The target was an acylphosphatase from a Dothideomycetes fungus, a member of a family of small enzymes that hydrolyze acyl phosphates.

Target sequence: MTSKRISYTVKGEVQGVSFRYYTCKEARKVGVTGFVTNASDGTVQGEAQGDENAIEDFLHYLHKGPSAASVTGVEQSDMATKADENGFSQK

Starting design, an 88-residue minibinder: NNNNMDEAEAERELEKLLDEFKRIVREYLGDYADDPDVDYELVYESMLEDLREYAEKGLSREEIMEIFRKDLRNLYGSIKAEAKKRNQ

In silico complex, binder last:
């Protein structure tokens, strides 16, 4: 079982709708580590690490978002994994 | 020397501050304050990170509290929307 790490950017009407809170809840539920933040350009961004199925489930959530959000796109890029990362945080 | 009194007072004041934050959060969540789907540890974690960041940036206490209240109003709305979806 091989971990992978991604960086991601969520576009749309995604700030001011508790996107970070619900992203952390989902990340902890599916077993990914990393972080999520509100970027100054209006997007939600972060990094996520876990096995391939966990990352897939996490990305499916990002494409949907909480009920109040309107996600128009999710961009992702592979990146190097980090050793000994625990938890998923809001920044 | 009874210096332990000063340390106990400092710890008591910290506990009072934390209780005050918890009270404010529950006040804003209203009917959803006891909803088991609400992850209070996560709410408090994000609040503490934001408070630390804004204090380092030099925002006044009132500016920080206004942002905090706005974020709690948004959280309440989001929790309400998710709860309504579950009770279809």
């Amino acid at each position: 079982m091989t971990s992978k790490r991604i960086s991601y950017t969520v576009k749309g009407e995604v700030q001011g709708v508790s996107f970070r809170y619900y992203t952390c809840k989902e990340a902890r539920k599916v077993g990914v580590t990393g972080f999520v933040t509100n970027a100054s350009d209006g997007t939600v961004q972060g990094e996520a690490q876990g096995d391939e199925n966990a990352i897939e489930d996490f990305l499916h959530y990002l494409h949907k978002g909480p009920s109040a959000a309107s996600v128009t796109g999710v961009e992702q890029s592979d990146m190097a994994t980090k050793a000994d990362e625990n938890g998923f945080s809001q920044k | 020397n009874n210096n332990n009194m000063d340390e106990a007072e400092a710890e008591r004041e910290l506990e009072k501050l934390l209780d005050e934050f918890k009270r404010i959060v529950r006040e804003y969540l209203g009917d959803y304050a006891d909803d088991p789907d609400v992850d209070y540890e996560l709410v408090y974690e994000s609040m503490l990170e934001d408070l630390r960041e804004y204090a380092e940036k030099g925002l006044s206490r009132e500016e920080i509290m206004e942002i905090f209240r706005k974020d709690l109003r948004n959280l309440y709305g989001s929790i309400k929307a998710e709860a309504k979806k579950r009770n279809q």

The site on the target ran from a loop at Gln15 and Gly16 along a helical stretch bearing Val17, Ser18, Arg20, Tyr21, Tyr22, Cys24, Lys25 and Arg28. Around it lay the strand residue Asn38, the segment from Lys64 to Ala68, and the terminal Gln90 and Lys91. All structures and changes in binding described here were predicted, not measured. Throughout, replaced residues belong to the binder, and the partners they touch belong to the target.

The first trial combined Asp37→Glu in a loop, Val43→Ile in helix 2 and Glu82→Asp in helix 3. Asp37 had a backbone hydrogen bond with Lys25, Val43 lay against Tyr21, and Glu82 rested on Tyr22 while hydrogen-bonding to Ser67. The calculation favored the variant, which became the current lead. Glu37 and Ile43 kept their predecessors' contacts, while the shorter Asp82 exchanged Ser67 for a hydrogen bond to Tyr22. The binder's Ser46, Phe68 and Asp71 also settled against the target's Val17. Better burial of that valine may have helped, though no single replacement could be credited.

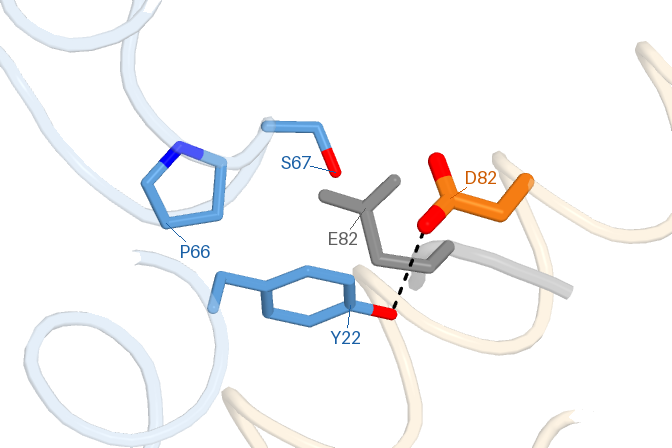
Glu82→Asp, with the old side chain in gray, the new one in orange and the target's Tyr22, Pro66 and Ser67 in blue. Here and below, any dashes link polar atoms that lie close in one sampled model; only those that persist from model to model count as bonds in the text.

Val38→Ala was tried alone, at a loop position that only grazed Tyr21. It was strongly disfavored by the calculation. Alanine brushed Tyr21 and Lys25, but farther away the binder lost contacts with Arg20 and Lys91, and its Met47 took over from Phe68 against Val17. The valine may have supported the loop's shape, since its own slight contact hardly explained the loss.

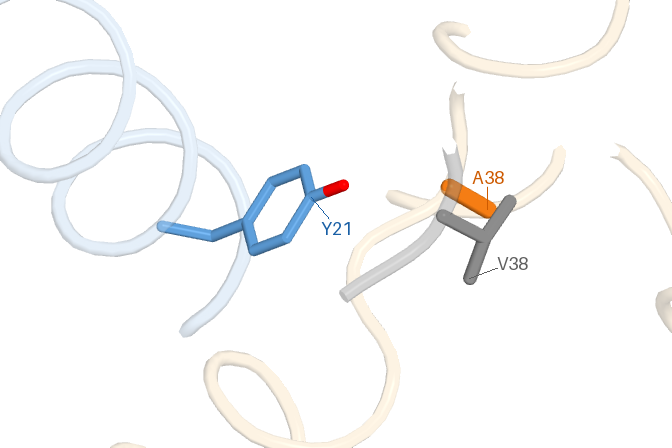
Val38→Ala beside the target's Tyr21.

Next came Ser46→Thr and Asp50→Tyr in helix 2, with Asn74→Gln in helix 3. Ser46 touched Val17 and hydrogen-bonded with Arg20 and Gln90, Asp50 had a salt bridge to Arg20 and a hydrogen bond to Asn38, and Asn74 leaned on Ala68. Superior by the score, this variant became the current lead. Tyr50 spread across Gln15, Gly16, Val17, Arg20 and Asn38, hydrogen-bonding to Asn38 and the Gly16 backbone. Thr46 lay against Val17, Arg20 and Gln90, Gln74 stayed on Ala68, and the binder's Glu45 regained a salt bridge with Arg28. A broad ring with a polar tip plausibly outweighed the charge pair lost at position 50, although the replacements were not separated.

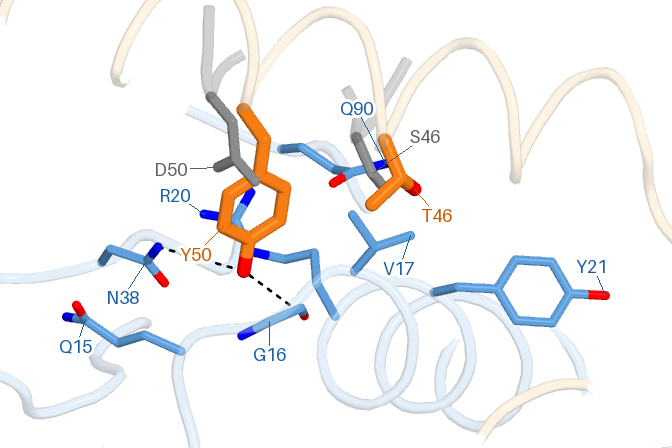
Asp50→Tyr and Ser46→Thr among the target's Gln15, Gly16, Val17, Arg20, Asn38 and Gln90.

The following trial made Glu53→Phe in helix 2, plus Asp71→Glu and Lys84→Glu in helix 3. Glu53 skimmed Asn38, Asp71 sat against Gly16 and Val17 with a hydrogen bond to the latter's backbone, and Lys84 had no lasting partner. The result was far inferior by the score. Phe53 and Glu84 made no stable contact, Glu71 only grazed its surroundings, and the binder's Thr46 and Tyr50 lost part of their hold. The region around the target's Val17 seemed to have loosened, for no clear reason.

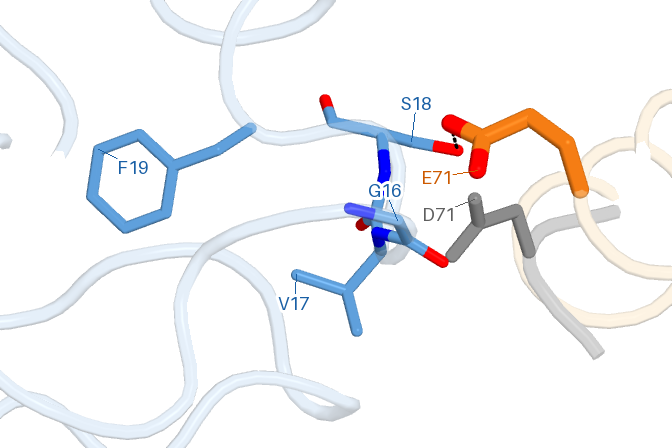
Asp71→Glu near the target's Gly16, Val17, Ser18 and Phe19.

Glu45→Asp, Tyr50→Glu and Asp82→Glu were then tested together. Glu45 was paired with Arg28, Tyr50 covered the patch from Gln15 to Asn38, and Asp82 hydrogen-bonded to Tyr22. The calculation disfavored this set. Asp45 no longer reached Arg28, Glu50 kept only a salt bridge to Arg20, and Glu82 touched Tyr22 without the hydrogen bond. The new charge pair apparently could not make up for these losses.

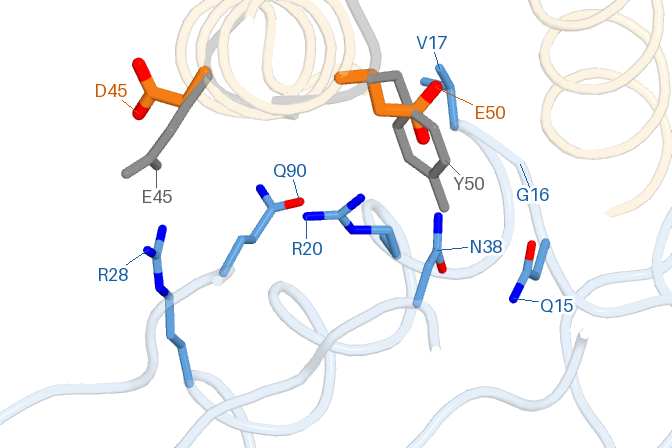
Tyr50→Glu and Glu45→Asp with the target's Gly16, Val17, Arg20, Arg28 and Asn38.

Ala33→Lys changed a loop residue that had no regular contact with the target. It was favored by the calculation and carried forward in the current lead. The lysine found no partner either, and the binder's Thr46 and Phe68 slipped off Val17, so contacts did not explain the gain. A positive charge in this acidic loop may have benefited the binder's own fold.

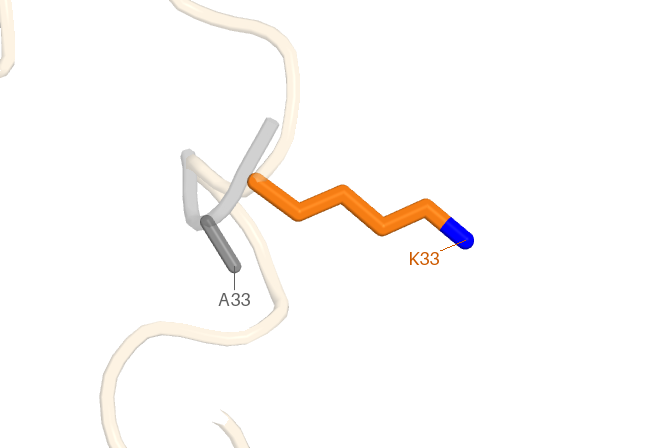
Ala33→Lys, with no target residue near enough to be drawn.

Another trial joined Leu42→Val and Glu49→Tyr in helix 2 with Leu75→Tyr in helix 3. Leu42 nestled among Tyr21, Cys24 and Lys25, Glu49 lightly touched Arg20, Gln90 and Lys91, and Leu75 lay on Ser18 and Tyr21. The variant was heavily disfavored, and the calculation gave no reliable placement on the target. New contacts could not be read, but shrinking one leucine and enlarging the other may have spoiled the fit around the target's Tyr21.

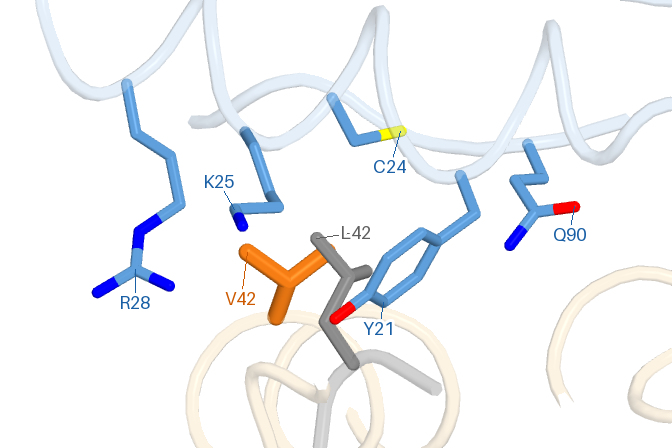
Leu42→Val with the target's Tyr21, Cys24, Lys25, Arg28 and Gln90.

Charges were altered by Glu45→Lys, Glu49→Gln and Lys85→His. Glu45 formed the Arg28 salt bridge, Glu49 sat at the fringe of Arg20 and Lys91, and Lys85 in helix 3 lay near the similarly charged Lys64. By the score the design was much inferior, and its position on the target was uncertain. Removing acids from a basic surface, and setting a lysine opposite the target's Arg28, probably cost more than any relief near Lys64.

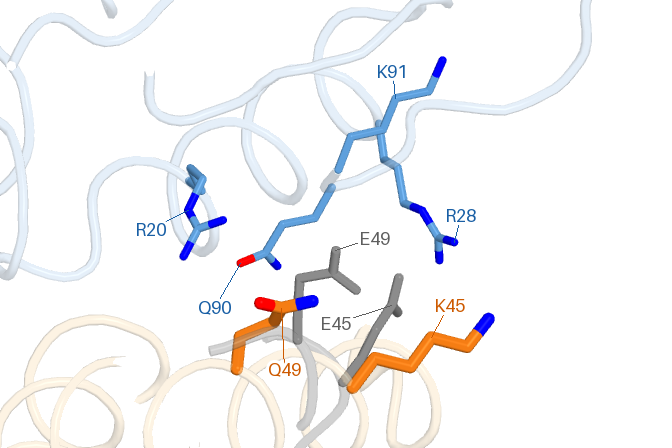
Glu49→Gln and Glu45→Lys facing the target's Arg20, Arg28, Gln90 and Lys91.

Glu37→Gln, Gln74→Asn and Ile79→Val followed. In the current lead Glu37 held Lys25 by both a backbone hydrogen bond and a salt bridge, Gln74 touched Ala68, and Ile79 in helix 3 just reached Tyr22. The calculation strongly disfavored the combination. Asn74 and Val79 kept similar contacts, but neutral Gln37 retained only the hydrogen bond. The binder's Thr46 and Tyr50 also left Arg20, which paired with its Glu53 instead. The missing Lys25 salt bridge and this rearrangement were both plausible causes.

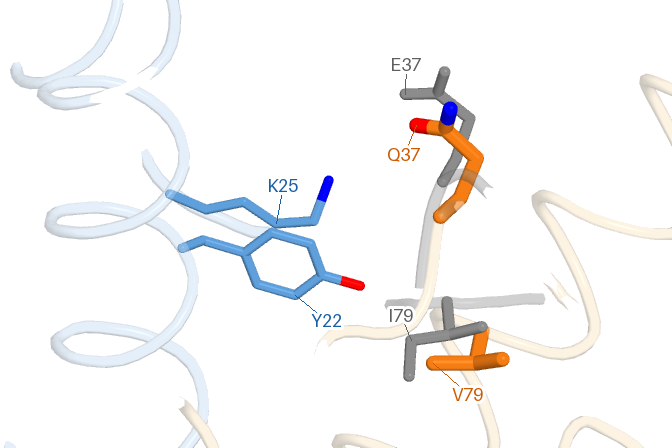
Glu37→Gln and Ile79→Val beside the target's Tyr22 and Lys25.

Asn4→Gly, near the binder's N terminus, was combined with Glu53→Phe and Asp71→Glu. Of the old residues only Asp71 now had a steady partner, Val17. The score was essentially unchanged, and the current lead stood. Gly4 and Phe53 stayed clear of the target, while Glu71 touched Gly16 and Val17 and hydrogen-bonded to the Val17 backbone. This cast suspicion on Lys84→Glu in the earlier trial that shared Phe53 and Glu71, although the variants also differed at positions 4 and 33.

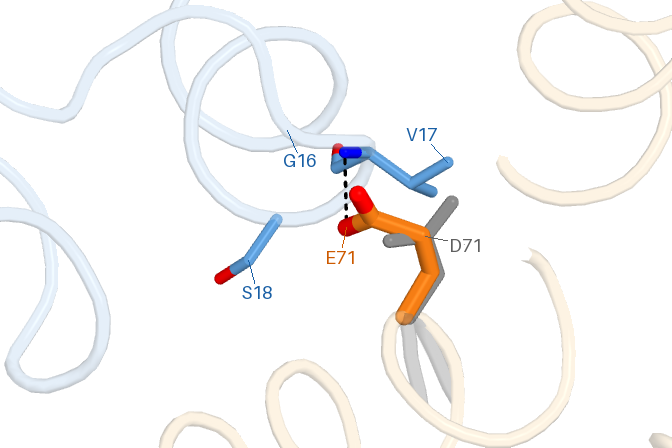
Asp71→Glu next to the target's Gly16, Val17 and Ser18.

Asp39→Ile, Ile43→Met and Leu75→Ser all changed residues that lay against Tyr21. The loop residue Asp39 also had a backbone hydrogen bond with it, and Leu75 touched Ser18 as well. This variant was far inferior by the score and yielded no dependable complex. Serine would remove much of the nonpolar cover on the target's ring, and isoleucine might distort the loop, but their effects could not be told apart.

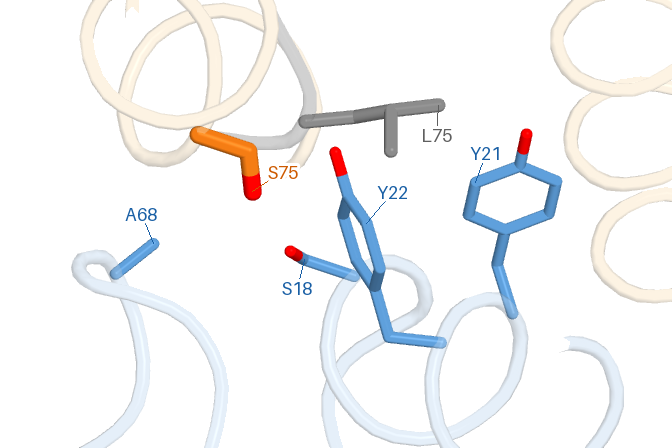
Leu75→Ser, superimposed on the earlier design's pose, with the target's Ser18, Tyr21, Tyr22 and Ala68.

The next set was Asp39→Leu, Ile43→Trp and Thr46→Leu. Asp39 and Ile43 flanked Tyr21, while Thr46 touched Arg20 and hydrogen-bonded to Gln90. The calculation disfavored it by a wide margin and could not place the binder with confidence. Larger nonpolar side chains may have crowded the target's Tyr21, and leucine could not supply the threonine's hydroxyl.

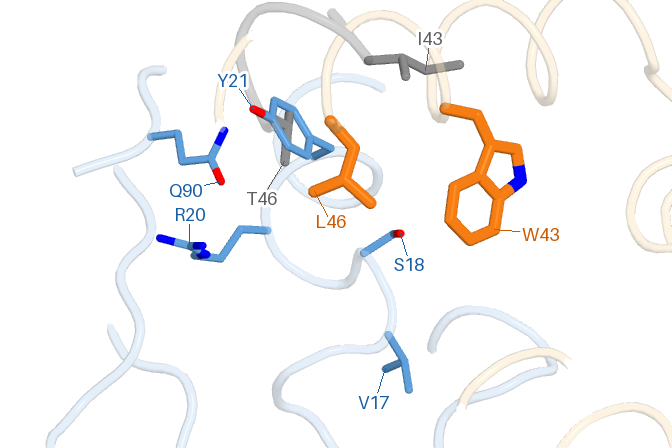
Thr46→Leu and Ile43→Trp near the target's Val17, Arg20, Tyr21 and Gln90.

Asp71→Glu was then made by itself, lengthening the acid that rested on Val17. The calculation was indifferent, so the current lead was kept. Glu71 again added contact with Gly16 and a hydrogen bond to the Val17 backbone, while the binder's Met47 lost touch with Val17. These changes may have canceled out, and either acid appeared acceptable here.

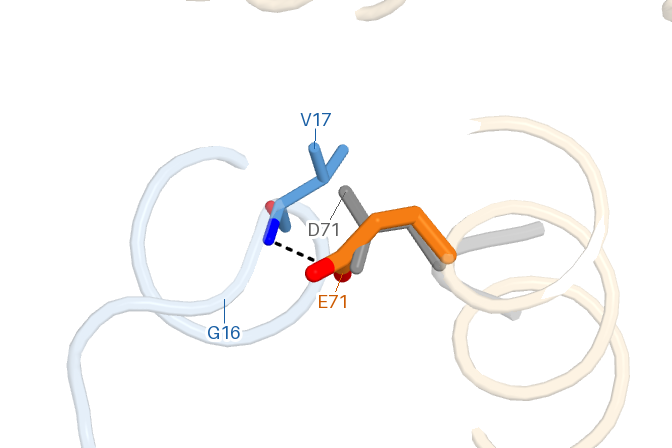
Asp71→Glu alongside the target's Gly16 and Val17.

A further trial brought Glu45→Leu, Asp82→Pro and Lys85→Glu. Glu45 was bridged to Arg28, Asp82 was bonded to Tyr22, and Lys85 sat close to Lys64. The design proved much inferior by the score, with no trustworthy binding geometry. Leucine could not form the salt bridge, and proline would lose the hydrogen bond and probably disturb helix 3. Any benefit of an acid near the target's Lys64 was hidden.

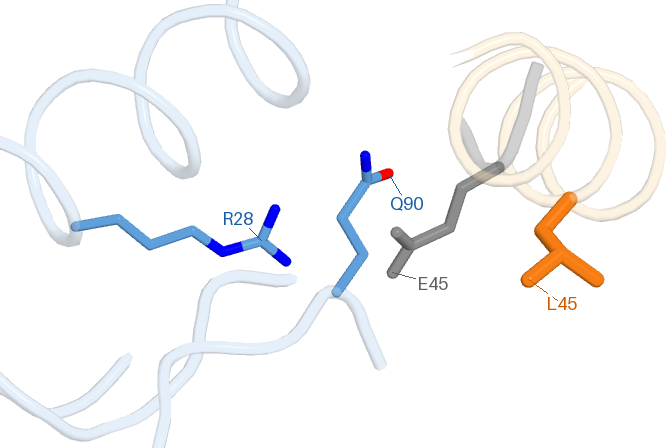
Glu45→Leu opposite the target's Arg28 and Gln90.

Leu42→Glu, Glu45→Asp and Leu75→Ile were tried as a group. Leu42 touched Tyr21, Cys24 and Lys25, Glu45 reached Arg28, and Leu75 covered Ser18 and Tyr21. The group was sharply disfavored by the calculation, which left the binder's placement unresolved. A carboxylate in the largely nonpolar seat of Leu42 was a likely liability, and aspartate at position 45 had already fallen short of the target's Arg28.

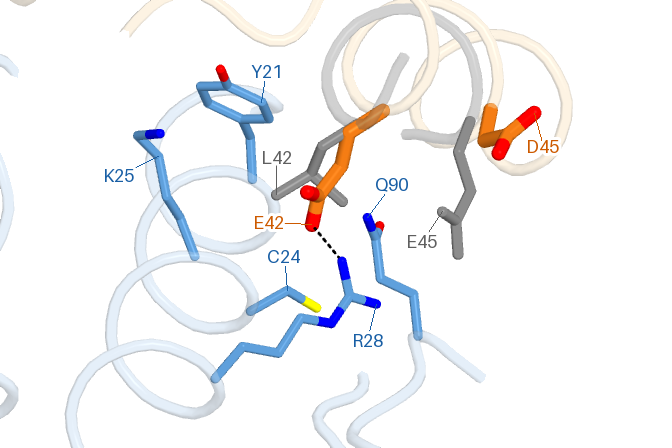
Leu42→Glu and Glu45→Asp with the target's Tyr21, Cys24, Lys25 and Arg28.

Then came Asp39→Asn, Glu45→Arg and Thr46→Phe. The original residues engaged Tyr21, Arg28, and Arg20 with Gln90, respectively. The score marked this variant as far inferior. Asn39 preserved the Tyr21 contacts, but Arg45 put a positive charge beside Arg28. Phe46 touched Arg20, Tyr21, Cys24 and Gln90 without the threonine's hydrogen bond, and the binder's Tyr50 lost its bonds to the Gln15 and Gly16 backbone. Repulsion and displacement by the bulky ring could both have contributed.

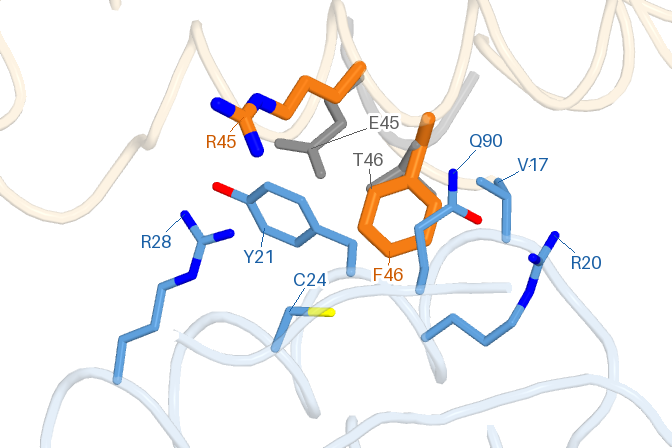
Thr46→Phe and Glu45→Arg among the target's Arg20, Tyr21, Cys24, Arg28 and Gln90.

Glu37→Gln, Leu42→Val and Asp82→Glu were also combined. Glu37 was paired with Lys25, Leu42 sat among Tyr21, Cys24 and Lys25, and Asp82 hydrogen-bonded to Tyr22. The calculation disfavored the variant strongly. Val42 kept the same neighbors, but the Lys25 salt bridge and the Tyr22 hydrogen bond disappeared, as did the bonds from the binder's Tyr50 to Gly16 and Asn38. Individually modest changes seemed to have weakened polar anchors across the site.

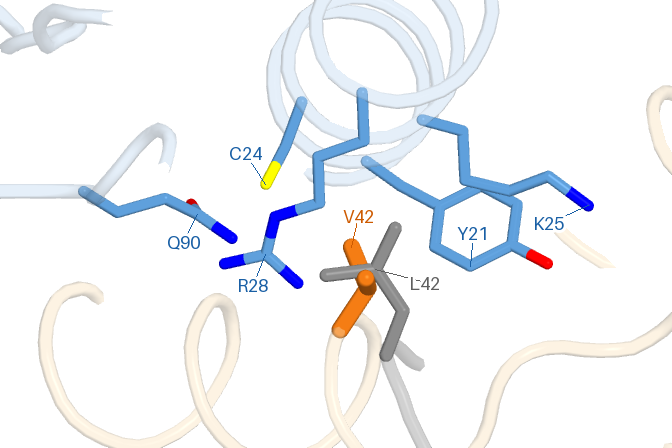
Leu42→Val against the target's Tyr21, Cys24, Lys25, Arg28 and Gln90.

The best design overall was the one reached with Ala33→Lys, which also carried Asp37→Glu, Val43→Ile, Ser46→Thr, Asp50→Tyr, Asn74→Gln and Glu82→Asp. Its interface was modelled with confidence, and its predicted binding was far superior to that of the starting design.

Final sequence: NNNNMDEAEAERELEKLLDEFKRIVREYLGDYKDDPEVDYELIYETMLEYLREYAEKGLSREEIMEIFRKDLRQLYGSIKADAKKRNQ

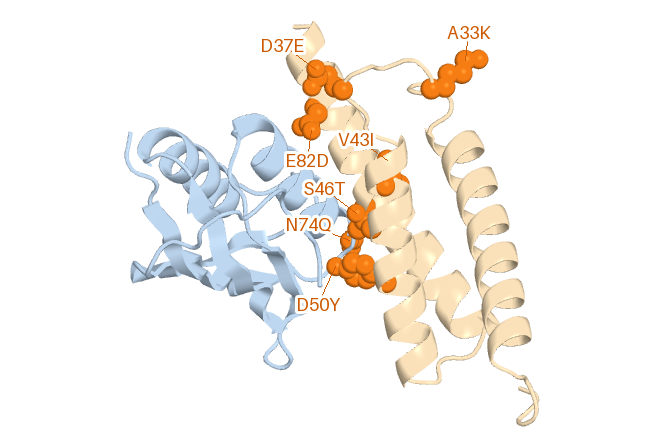
The whole final complex, with the target in pale blue, the binder in pale orange and side chains that differ from the start as orange spheres.

The predictions favored a binder that enclosed the target's Tyr21 with medium-sized aliphatic side chains, Leu42, Ile43 and Leu75, with Asp39 alongside and Val38 retained in the loop. They favored glutamates at binder positions 37 and 45, long enough to pair with the target's Lys25 and Arg28. Tyrosine suited position 50, covering the target's Gly16, Val17 and Arg20 while bonding to Asn38 and the loop backbone. A small hydroxyl-bearing side chain suited position 46, facing the target's Gln90, and aspartate suited position 82, facing its Tyr22. Either acid served at position 71, and lysine was preferred to alanine at position 33.

The predictions went against variants that removed the charge at binder position 37, shortened, neutralized or reversed it at 45, or put bulk at 43 and 46. Variants that replaced either leucine beside the target's Tyr21 also fared badly. Most of these preferences came from combined replacements, so they were firmer for the pattern as a whole than for any one position.